The target is a metal-dependent transcriptional regulator from Bacillota, one of a family of DNA-binding proteins that switch genes in response to metal ions; the chain shown may be one domain of it.

Target sequence: MGKYTKAEEDYLEAIYMLGGADGGVQSVAVSVKLGVSKPAVNMATNDLAKKGLIEKQRYGDLTLTKEGRAVAEEVYARHTLLKQLLIYIGVSEETAENDCCKIEHTLSAETVEKLRGLKEKLGF

The site is a mostly nonpolar patch formed by the target's Tyr88, Ile89, Leu107, Leu115, Leu118 and Leu122, with Thr106 and Thr111 adding polar spots and Lys114 and Lys121 adding positive charge. The binder is a 65-residue helical miniprotein.

Starting binder: SELSEEDREAFNAYLDAQLFVGILYRMGKTNKKAKEAYKRIRELAKKDPEKAIEEFFKFVDEFLQ

The two are predicted to dock like this:
Amino acid sequence: MGKYTKAEEDYLEAIYMLGGADGGVQSVAVSVKLGVSKPAVNMATNDLAKKGLIEKQRYGDLTLTKEGRAVAEEVYARHTLLKQLLIYIGVSEETAENDCCKIEHTLSAETVEKLRGLKEKLGF
Amino acid sequence: SELSEEDREAFNAYLDAQLFVGILYRMGKTNKKAKEAYKRIRELAKKDPEKAIEEFFKFVDEFLQ
Repeated sequence: MGKYTKAEEDYLEAIYMLGGADGGVQSVAVSVKLGVSKPAVNMATNDLAKKGLIEKQRYGDLTLTKEGRAVAEEVYARHTLLKQLLIYIGVSEETAENDCCKIEHTLSAETVEKLRGLKEKLGF
Repeated sequence: SELSEEDREAFNAYLDAQLFVGILYRMGKTNKKAKEAYKRIRELAKKDPEKAIEEFFKFVDEFLQ
């Protein structure tokens, strides 16, 4: 899943986590969640819309397309894997949620898949 | 964004190595080979995070066999 930039993946994941697969997500909610300015969100979401990953609805709501949802689901699965690994090593759930976002951008897709295999073998 | 790309990559390697050391620590509570790997790789992670990552994946590859 190296087809998109880190920033693109972050926006898609944020929209997904805010409910963008089921209903509209306001750009201001994305701005708050990612800690970026509203103009930055507008620029990034315009680019994602041009790539067919999101749609901008009436009143400015953002929704994921089928392709955008597929990308976001894979990124979110990576987030979940890393959170579970942090919990496995003894990190509290709240801390693991905060820290997995920091770590998920440091790991290659190959590394993530090896860690997924390890988790499966360990059974947690 | 004021950090160079090389500095950012080095910091990321350090963070990755610390995660992997934590995994080995937890595994080592019930697995002797993981405990031995933890002790060796923990020290390597302080000096050469990229080498520690390589050694971690060598361990993982053997463990998954």

Its first and third helices face the target. On helix 1, Phe20 meets the target's Thr111 and Leu115, Ile23 meets Ile89, Met27 reaches Tyr88, Leu118 and Leu122, and Arg26 hydrogen-bonds to the backbone of Tyr88. On helix 3, Phe56 and Phe57 add aromatic contacts, and Asp61 forms a salt bridge with Lys114. Structures and verdicts alike are computed from modelled complexes; nothing here has been measured.

Problem: The first candidate carries three mutations, Phe20 to Trp on helix 1 and Phe57 to Tyr and Phe63 to Gln on helix 3. What do they do together?

Solution: The set is expected to hurt badly, so the start remains the running best. Phe20 had covered the target's Thr111 and Leu115, Phe57 had covered Thr111 and Lys114, and Phe63 had sat against Leu118, Lys121 and Leu122. The model no longer places any of the three reliably. Swapping greasy Phe63 for polar Gln probably suits the leucines poorly, but the blame cannot be divided.

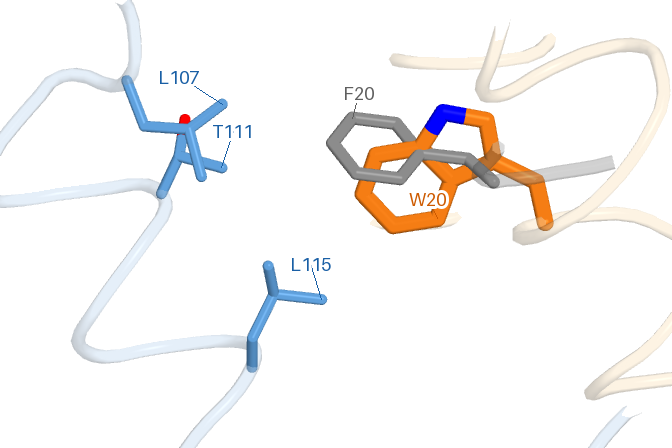
Close-up of Phe20 to Trp, with the old side chain in gray, the new one in orange and the target's Leu107, Thr111 and Leu115 in blue. Dashes in these pictures mark polar contacts in a single prediction; the description keeps to bonds found in a majority of the models.

Problem: On helix 1, Leu15 to Lys and Ile23 to Val are tried together. Does the binder gain from a charge at one position and a slightly smaller side chain at the other?

Solution: Little change is expected, and the running best stays. Leu15 had no lasting contact, and Lys15 only grazes the target's Lys102 and Ile103. Val23 still rests on Ile89, as Ile23 did, probably because it is also nonpolar and nearly as large.

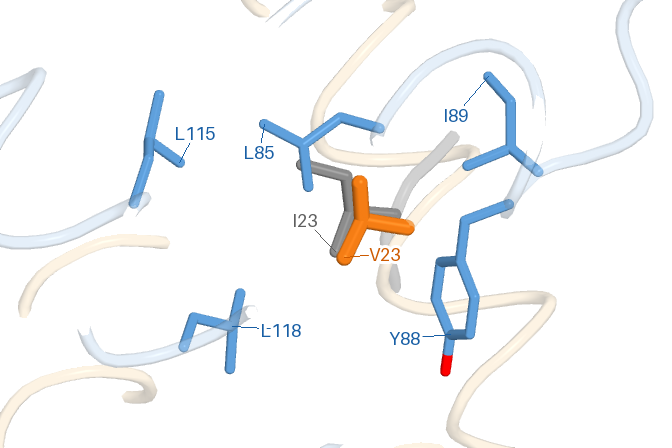
Close-up of Ile23 to Val beside the target's Leu85, Tyr88, Ile89, Leu115 and Leu118.

Problem: Next come Leu15 to Tyr and Arg26 to Ala, again both on helix 1. Can the binder do without the long, charged side chain at 26?

Solution: The pair is expected to hurt, and the running best is unchanged. Arg26 had hydrogen-bonded to the backbone of the target's Tyr88 while lying against Tyr88 and Ile89; Ala26 keeps only a contact with Tyr88. Its short, nonpolar side chain cannot make that hydrogen bond, a likely part of the loss. Tyr15 finds no lasting contact, though its share is not isolated.

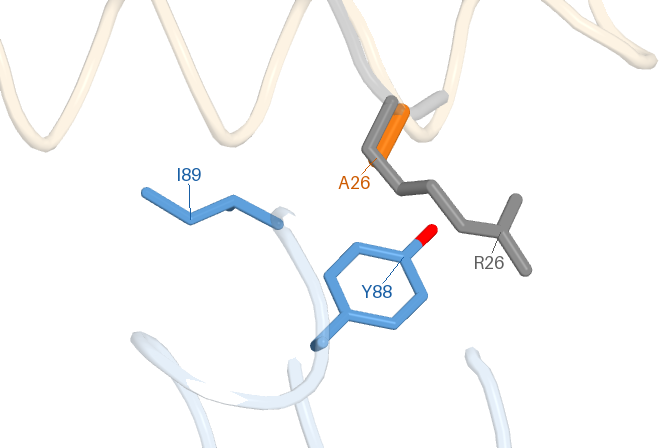
Close-up of Arg26 to Ala beside the target's Tyr88 and Ile89.

Problem: Near the end of helix 3, Leu64 to Trp is tested alone. Is a much larger aromatic welcome there?

Solution: This mutation is expected to hurt, so the candidate is set aside. Leu64 had lain against the target's Lys121, whereas Trp64 has no placement the model trusts. Its bulk may be too much for this spot.

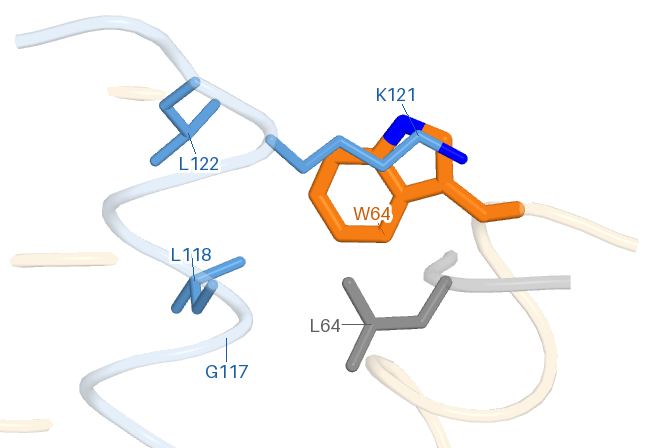
Close-up of Leu64 to Trp, laid onto the earlier design's pose, near the target's Gly117, Leu118, Lys121 and Leu122.

Problem: Two neighbours on helix 1 change together, Ala13 to Lys and Leu15 to Gly. What follows from adding a charge and removing a side chain?

Solution: The pair is expected to help, and this candidate becomes the running best. The contacts do not say why: neither position holds the target steadily before or after. Elsewhere, the binder's Leu19 now reaches Leu86 and Phe57 reaches Leu115, while Asn12 loses Thr106 and Arg26 loses Ile89. Which mutation matters is unknown.

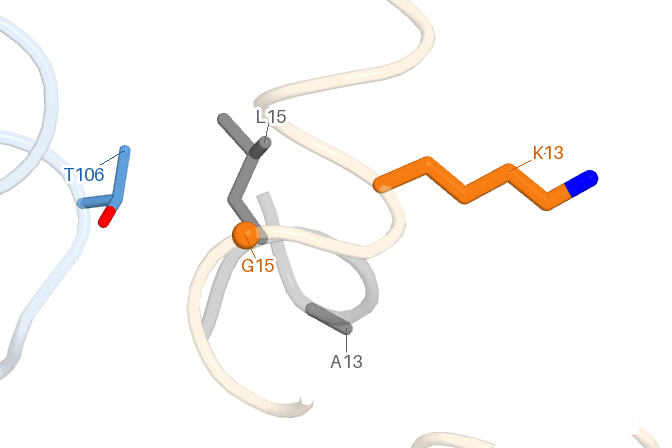
Close-up of Leu15 to Gly and Ala13 to Lys near the target's Thr106.

Problem: Three helix 1 mutations arrive at once, Phe11 to Tyr, Phe20 to Trp and Met27 to Phe. How does the helix take the reshuffled aromatics?

Solution: A large loss is expected, and the running best holds. Phe20 had met the target's Leu115, and Met27 had met Tyr88, Leu118 and Leu122; Phe11 had touched nothing steadily. None of the new side chains is placed with confidence, so the contacts cannot show which one does the damage.

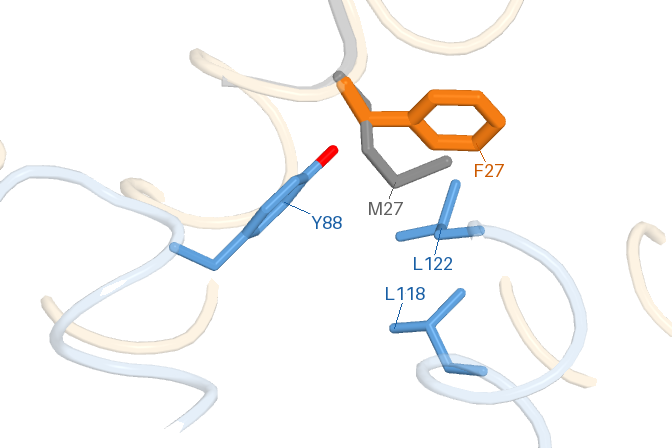
Close-up of Met27 to Phe beside the target's Tyr88, Leu118 and Leu122.

Problem: Ile23 to Lys on helix 1 is combined with Phe56 to Thr and Phe57 to Met on helix 3. Can the patch tolerate this mix?

Solution: The combination is expected to hurt severely, and it is not carried forward. Ile23 had rested on the target's Ile89, Phe56 on Leu115, and Phe57 on Thr111, Lys114 and Leu115. All three replacements lack a dependable position. A charged Lys facing nonpolar Ile89 is a plausible contributor, but nothing here separates the three.

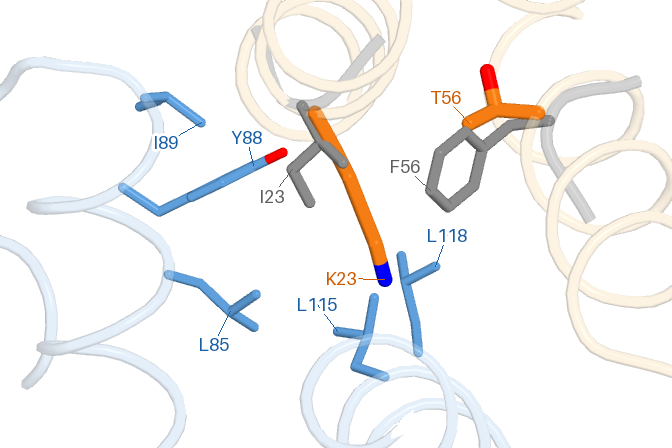
Close-up of Ile23 to Lys and Phe56 to Thr, laid onto the earlier design's pose, near the target's Leu85, Tyr88, Ile89, Leu115 and Leu118.

Problem: Met27 to Phe is now tried by itself on the running best. What does this one mutation do?

Solution: Alone, it is still expected to hurt a great deal, so Met27 stays. The methionine had touched the target's Tyr88, Leu118 and Leu122, and the model cannot settle Phe27 among them. A rigid aromatic ring probably fits less easily than a flexible chain. This mutation is therefore enough by itself for a large loss, whatever its partners added in the earlier trio.

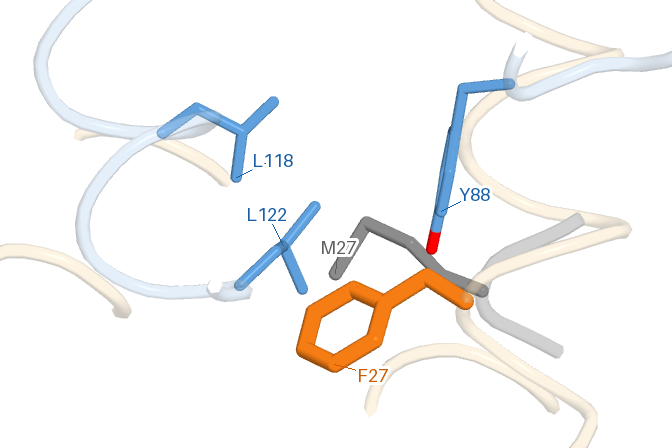
Close-up of Met27 to Phe, tested alone, beside the target's Tyr88, Leu118 and Leu122.

Problem: On helix 3, Phe57 to Leu trades an aromatic for a smaller nonpolar side chain. Is the ring needed?

Solution: The mutation is expected to help, and the candidate becomes the running best. Oddly, the local contacts shrink: Phe57 had covered the target's Thr111, Lys114 and Leu115, while Leu57 only brushes Thr111 and Lys114. Nearby, the binder's Val60 gains Lys114 and Leu64 gains Gly117. Perhaps the smaller side chain lets its neighbours sit closer.

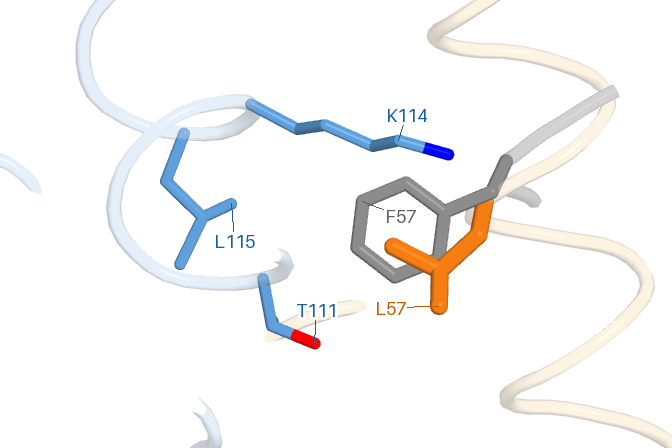
Close-up of Phe57 to Leu beside the target's Thr111, Lys114 and Leu115.

Problem: Arg26 to Lys keeps the positive charge on helix 1 but changes the group that carries it. Does the difference matter?

Solution: Hardly any effect is expected, and the running best keeps Arg26. That arginine lies against the target's Tyr88; Lys26 does the same and also hydrogen-bonds to the Tyr88 backbone. Both are long and positively charged, which probably explains why they are interchangeable here.

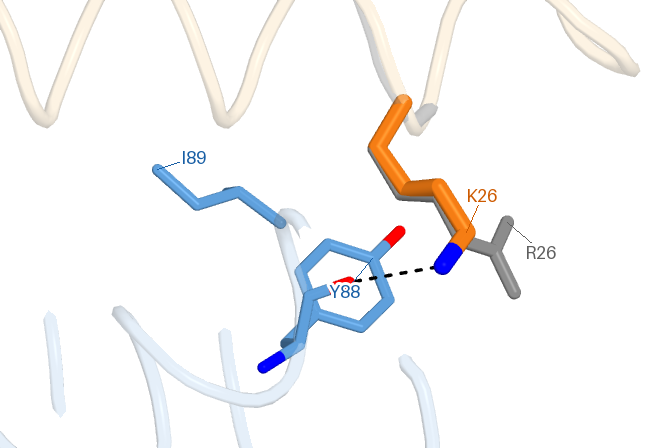
Close-up of Arg26 to Lys beside the target's Tyr88 and Ile89.

Problem: Phe56 to Leu makes the same exchange as at 57, one position earlier on helix 3. Does the neighbour respond alike?

Solution: No; this one is expected to hurt badly, and the running best stands. Phe56 had sat on the target's Leu115, and Leu56 has no lasting contact, probably because it is too small to reach. The binder's Leu19, Phe20 and Ile23 pick up new leucine contacts, but Met27 loses Tyr88 and Leu118, and Val60 loses Lys114.

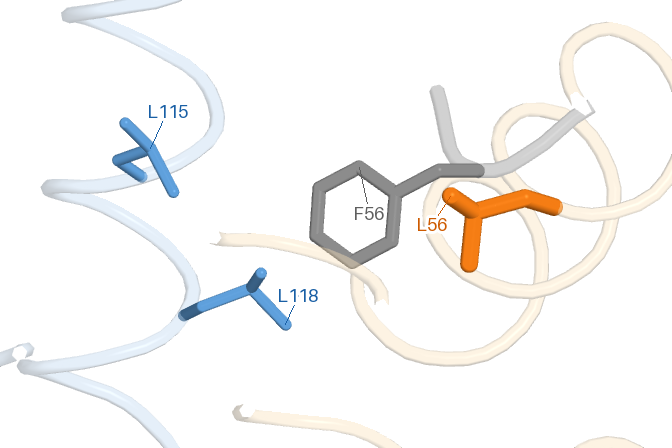
Close-up of Phe56 to Leu near the target's Leu115 and Leu118.

Problem: Three mutations fall at the start of helix 1, Phe11 to Tyr, Gly15 to Leu and Asp16 to Thr. The second restores the starting residue. What does the new set do?

Solution: The trio is expected to help, and it becomes the running best. Leu15 now lies on the target's Lys102 and Ile103, where Gly15 had nothing. Asp16 had touched Leu107; Thr16 instead meets Ile103 and hydrogen-bonds to Thr106. Tyr11 only skims Lys102. Losing a charge beside nonpolar Ile103 may favor Thr16, but the gain belongs to the set.

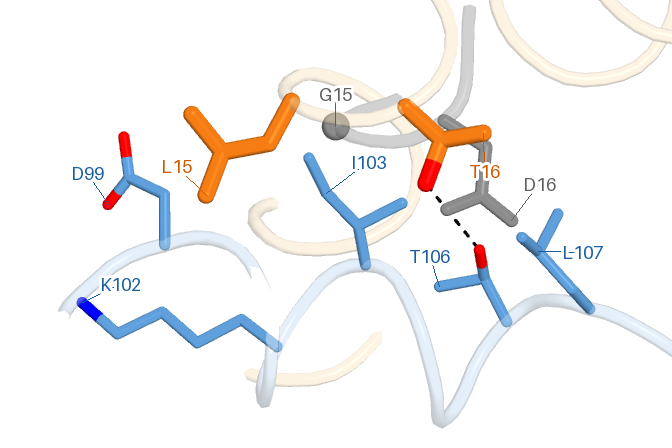
Close-up of Asp16 to Thr and Gly15 to Leu beside the target's Asp99, Lys102, Ile103, Thr106 and Leu107.

Problem: Phe20 to Leu is tried alone, in the middle of helix 1. Will a smaller nonpolar side chain serve?

Solution: It is expected to hurt, and Phe20 is retained. The phenylalanine had rested firmly on the target's Leu115, which Leu20 scarcely reaches, probably for want of size. The binder's Thr16 also loses both Ile103 and its hydrogen bond to Thr106, outweighing new contacts from Asn12 and Ile23.

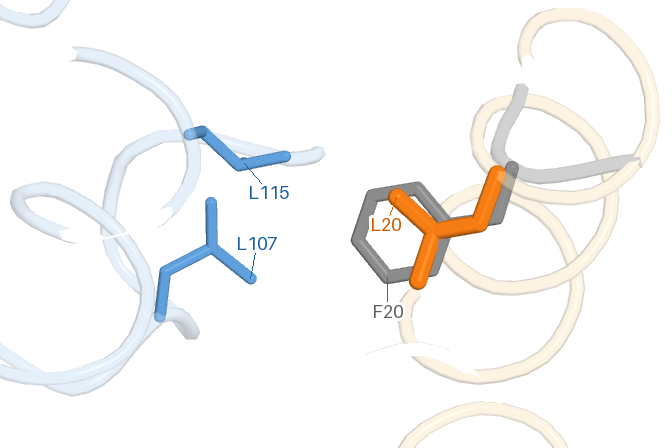
Close-up of Phe20 to Leu beside the target's Leu107 and Leu115.

Problem: Leu64 to Lys puts a positive charge near the end of helix 3. How does the site receive it?

Solution: The mutation is expected to hurt, so the running best is kept. Leu64 had touched the target's Gly117 and Lys121; Lys64 loses the first and just grazes the second. Like charges on Lys64 and Lys121 probably repel.

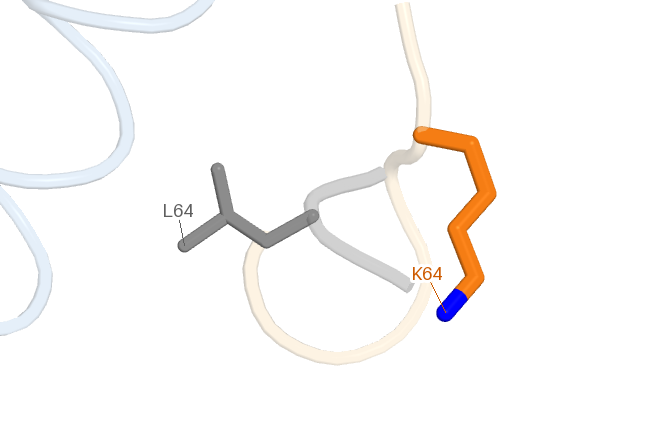
Close-up of Leu64 to Lys, with the old binder laid onto the new pose and no target residue near enough to draw.

Problem: Leu19 to Ile, on helix 1, changes neither size nor polarity much. Does shape alone count?

Solution: Apparently so: the mutation is expected to hurt, and Leu19 remains. It had spanned the target's Leu85, Leu86, Ile89 and Ile103, and Ile19 keeps only Leu86 and Ile103. Since both side chains are equally greasy, shape is the likelier cause. The binder's Thr16 also loses its contacts with Ile103 and Thr106.

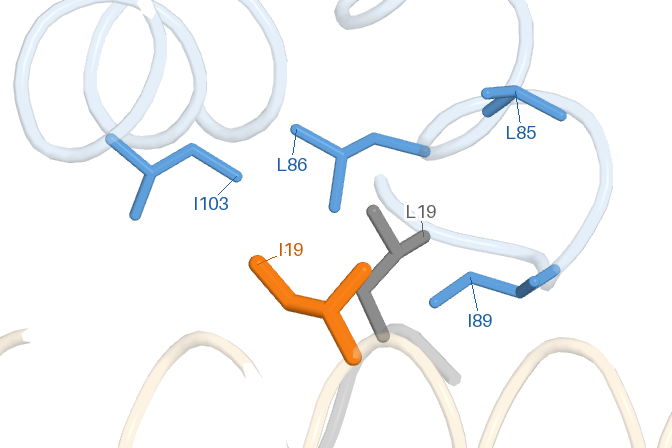
Close-up of Leu19 to Ile beside the target's Leu85, Leu86, Ile89 and Ile103.

Problem: Tyr11 to Asp and Leu19 to Val on helix 1 join Phe56 to Trp on helix 3. Where does this trio lead?

Solution: It is expected to hurt, and the running best is untouched. Asp11 loses the faint touch on the target's Lys102. Val19 keeps Leu86 and Ile89 but gives up Leu85 and Ile103, probably because it is smaller. Trp56 holds Leu115 and adds Leu118, yet the set still falls short, and no single mutation can be blamed.

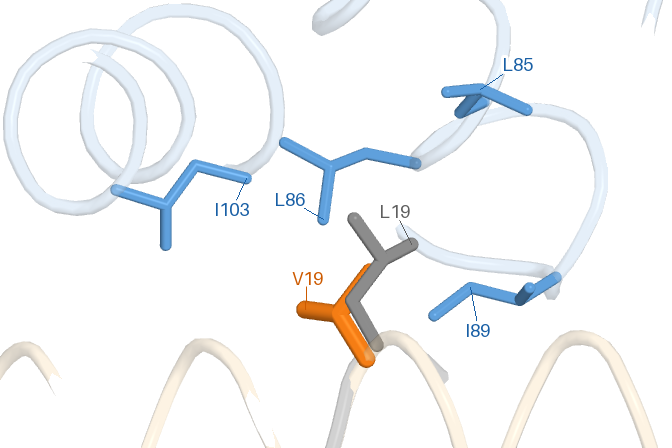
Close-up of Leu19 to Val beside the target's Leu85, Leu86, Ile89 and Ile103.

Problem: Ile23 to Leu, Arg26 to Lys and Met27 to Ile make three conservative mutations along helix 1. Do they shift the balance?

Solution: They are expected to leave binding about where it was, so the running best is not replaced. Leu23 keeps the target's Tyr88 and Ile89. Lys26 keeps Tyr88 without the backbone hydrogen bond, and Ile27 keeps Leu122 but not Leu118. Preserved polarity and similar size probably cushion these small losses.

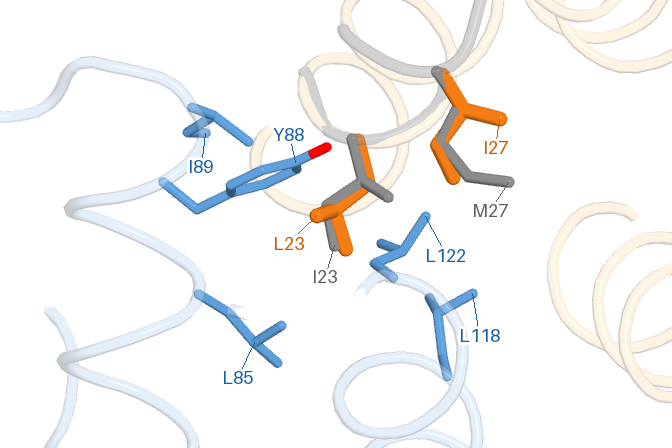
Close-up of Ile23 to Leu and Met27 to Ile beside the target's Leu85, Tyr88, Ile89, Leu118 and Leu122.

The overall best is the candidate that brought in Tyr11, Leu15 and Thr16. It differs from the start by Phe11 to Tyr, Ala13 to Lys, Asp16 to Thr and Phe57 to Leu, and is predicted to bind far better.

Final binder: SELSEEDREAYNKYLTAQLFVGILYRMGKTNKKAKEAYKRIRELAKKDPEKAIEEFLKFVDEFLQ

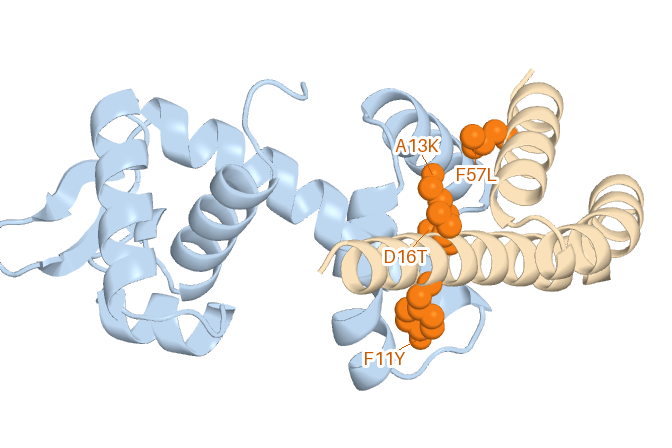
The whole final complex, with the target in pale blue, the binder in pale orange and the side chains that differ from the start as orange spheres.

What does this target want from a binder? The predictions favor a nonpolar face on helix 1. Leu19 suits the pocket of Leu85, Leu86, Ile89 and Ile103 better than Ile. Phe20 should stay large enough to cover Leu115. Position 23 accepts Ile, Val or Leu against Ile89, while Lys appeared only in a failing set. Position 27 wants a flexible or compact nonpolar side chain, not Phe. Position 26 wants a long positive one, Arg or Lys, beside Tyr88. Leu15 and Thr16 look useful near Ile103 and Thr106, though they were tested only together with Tyr11.

On helix 3, the predictions favor Phe56 on Leu115 and advise against shrinking it to Leu, whereas Leu is preferred at 57. Leu64 beats both bulky Trp and charged Lys. Asp61, never varied, pairs with Lys114, and Phe63 covers Leu118 and Leu122; its only replacement, Gln, came in a failing set. Above all, avoid placing charge against the nonpolar patch, and avoid assuming that a larger aromatic will fit.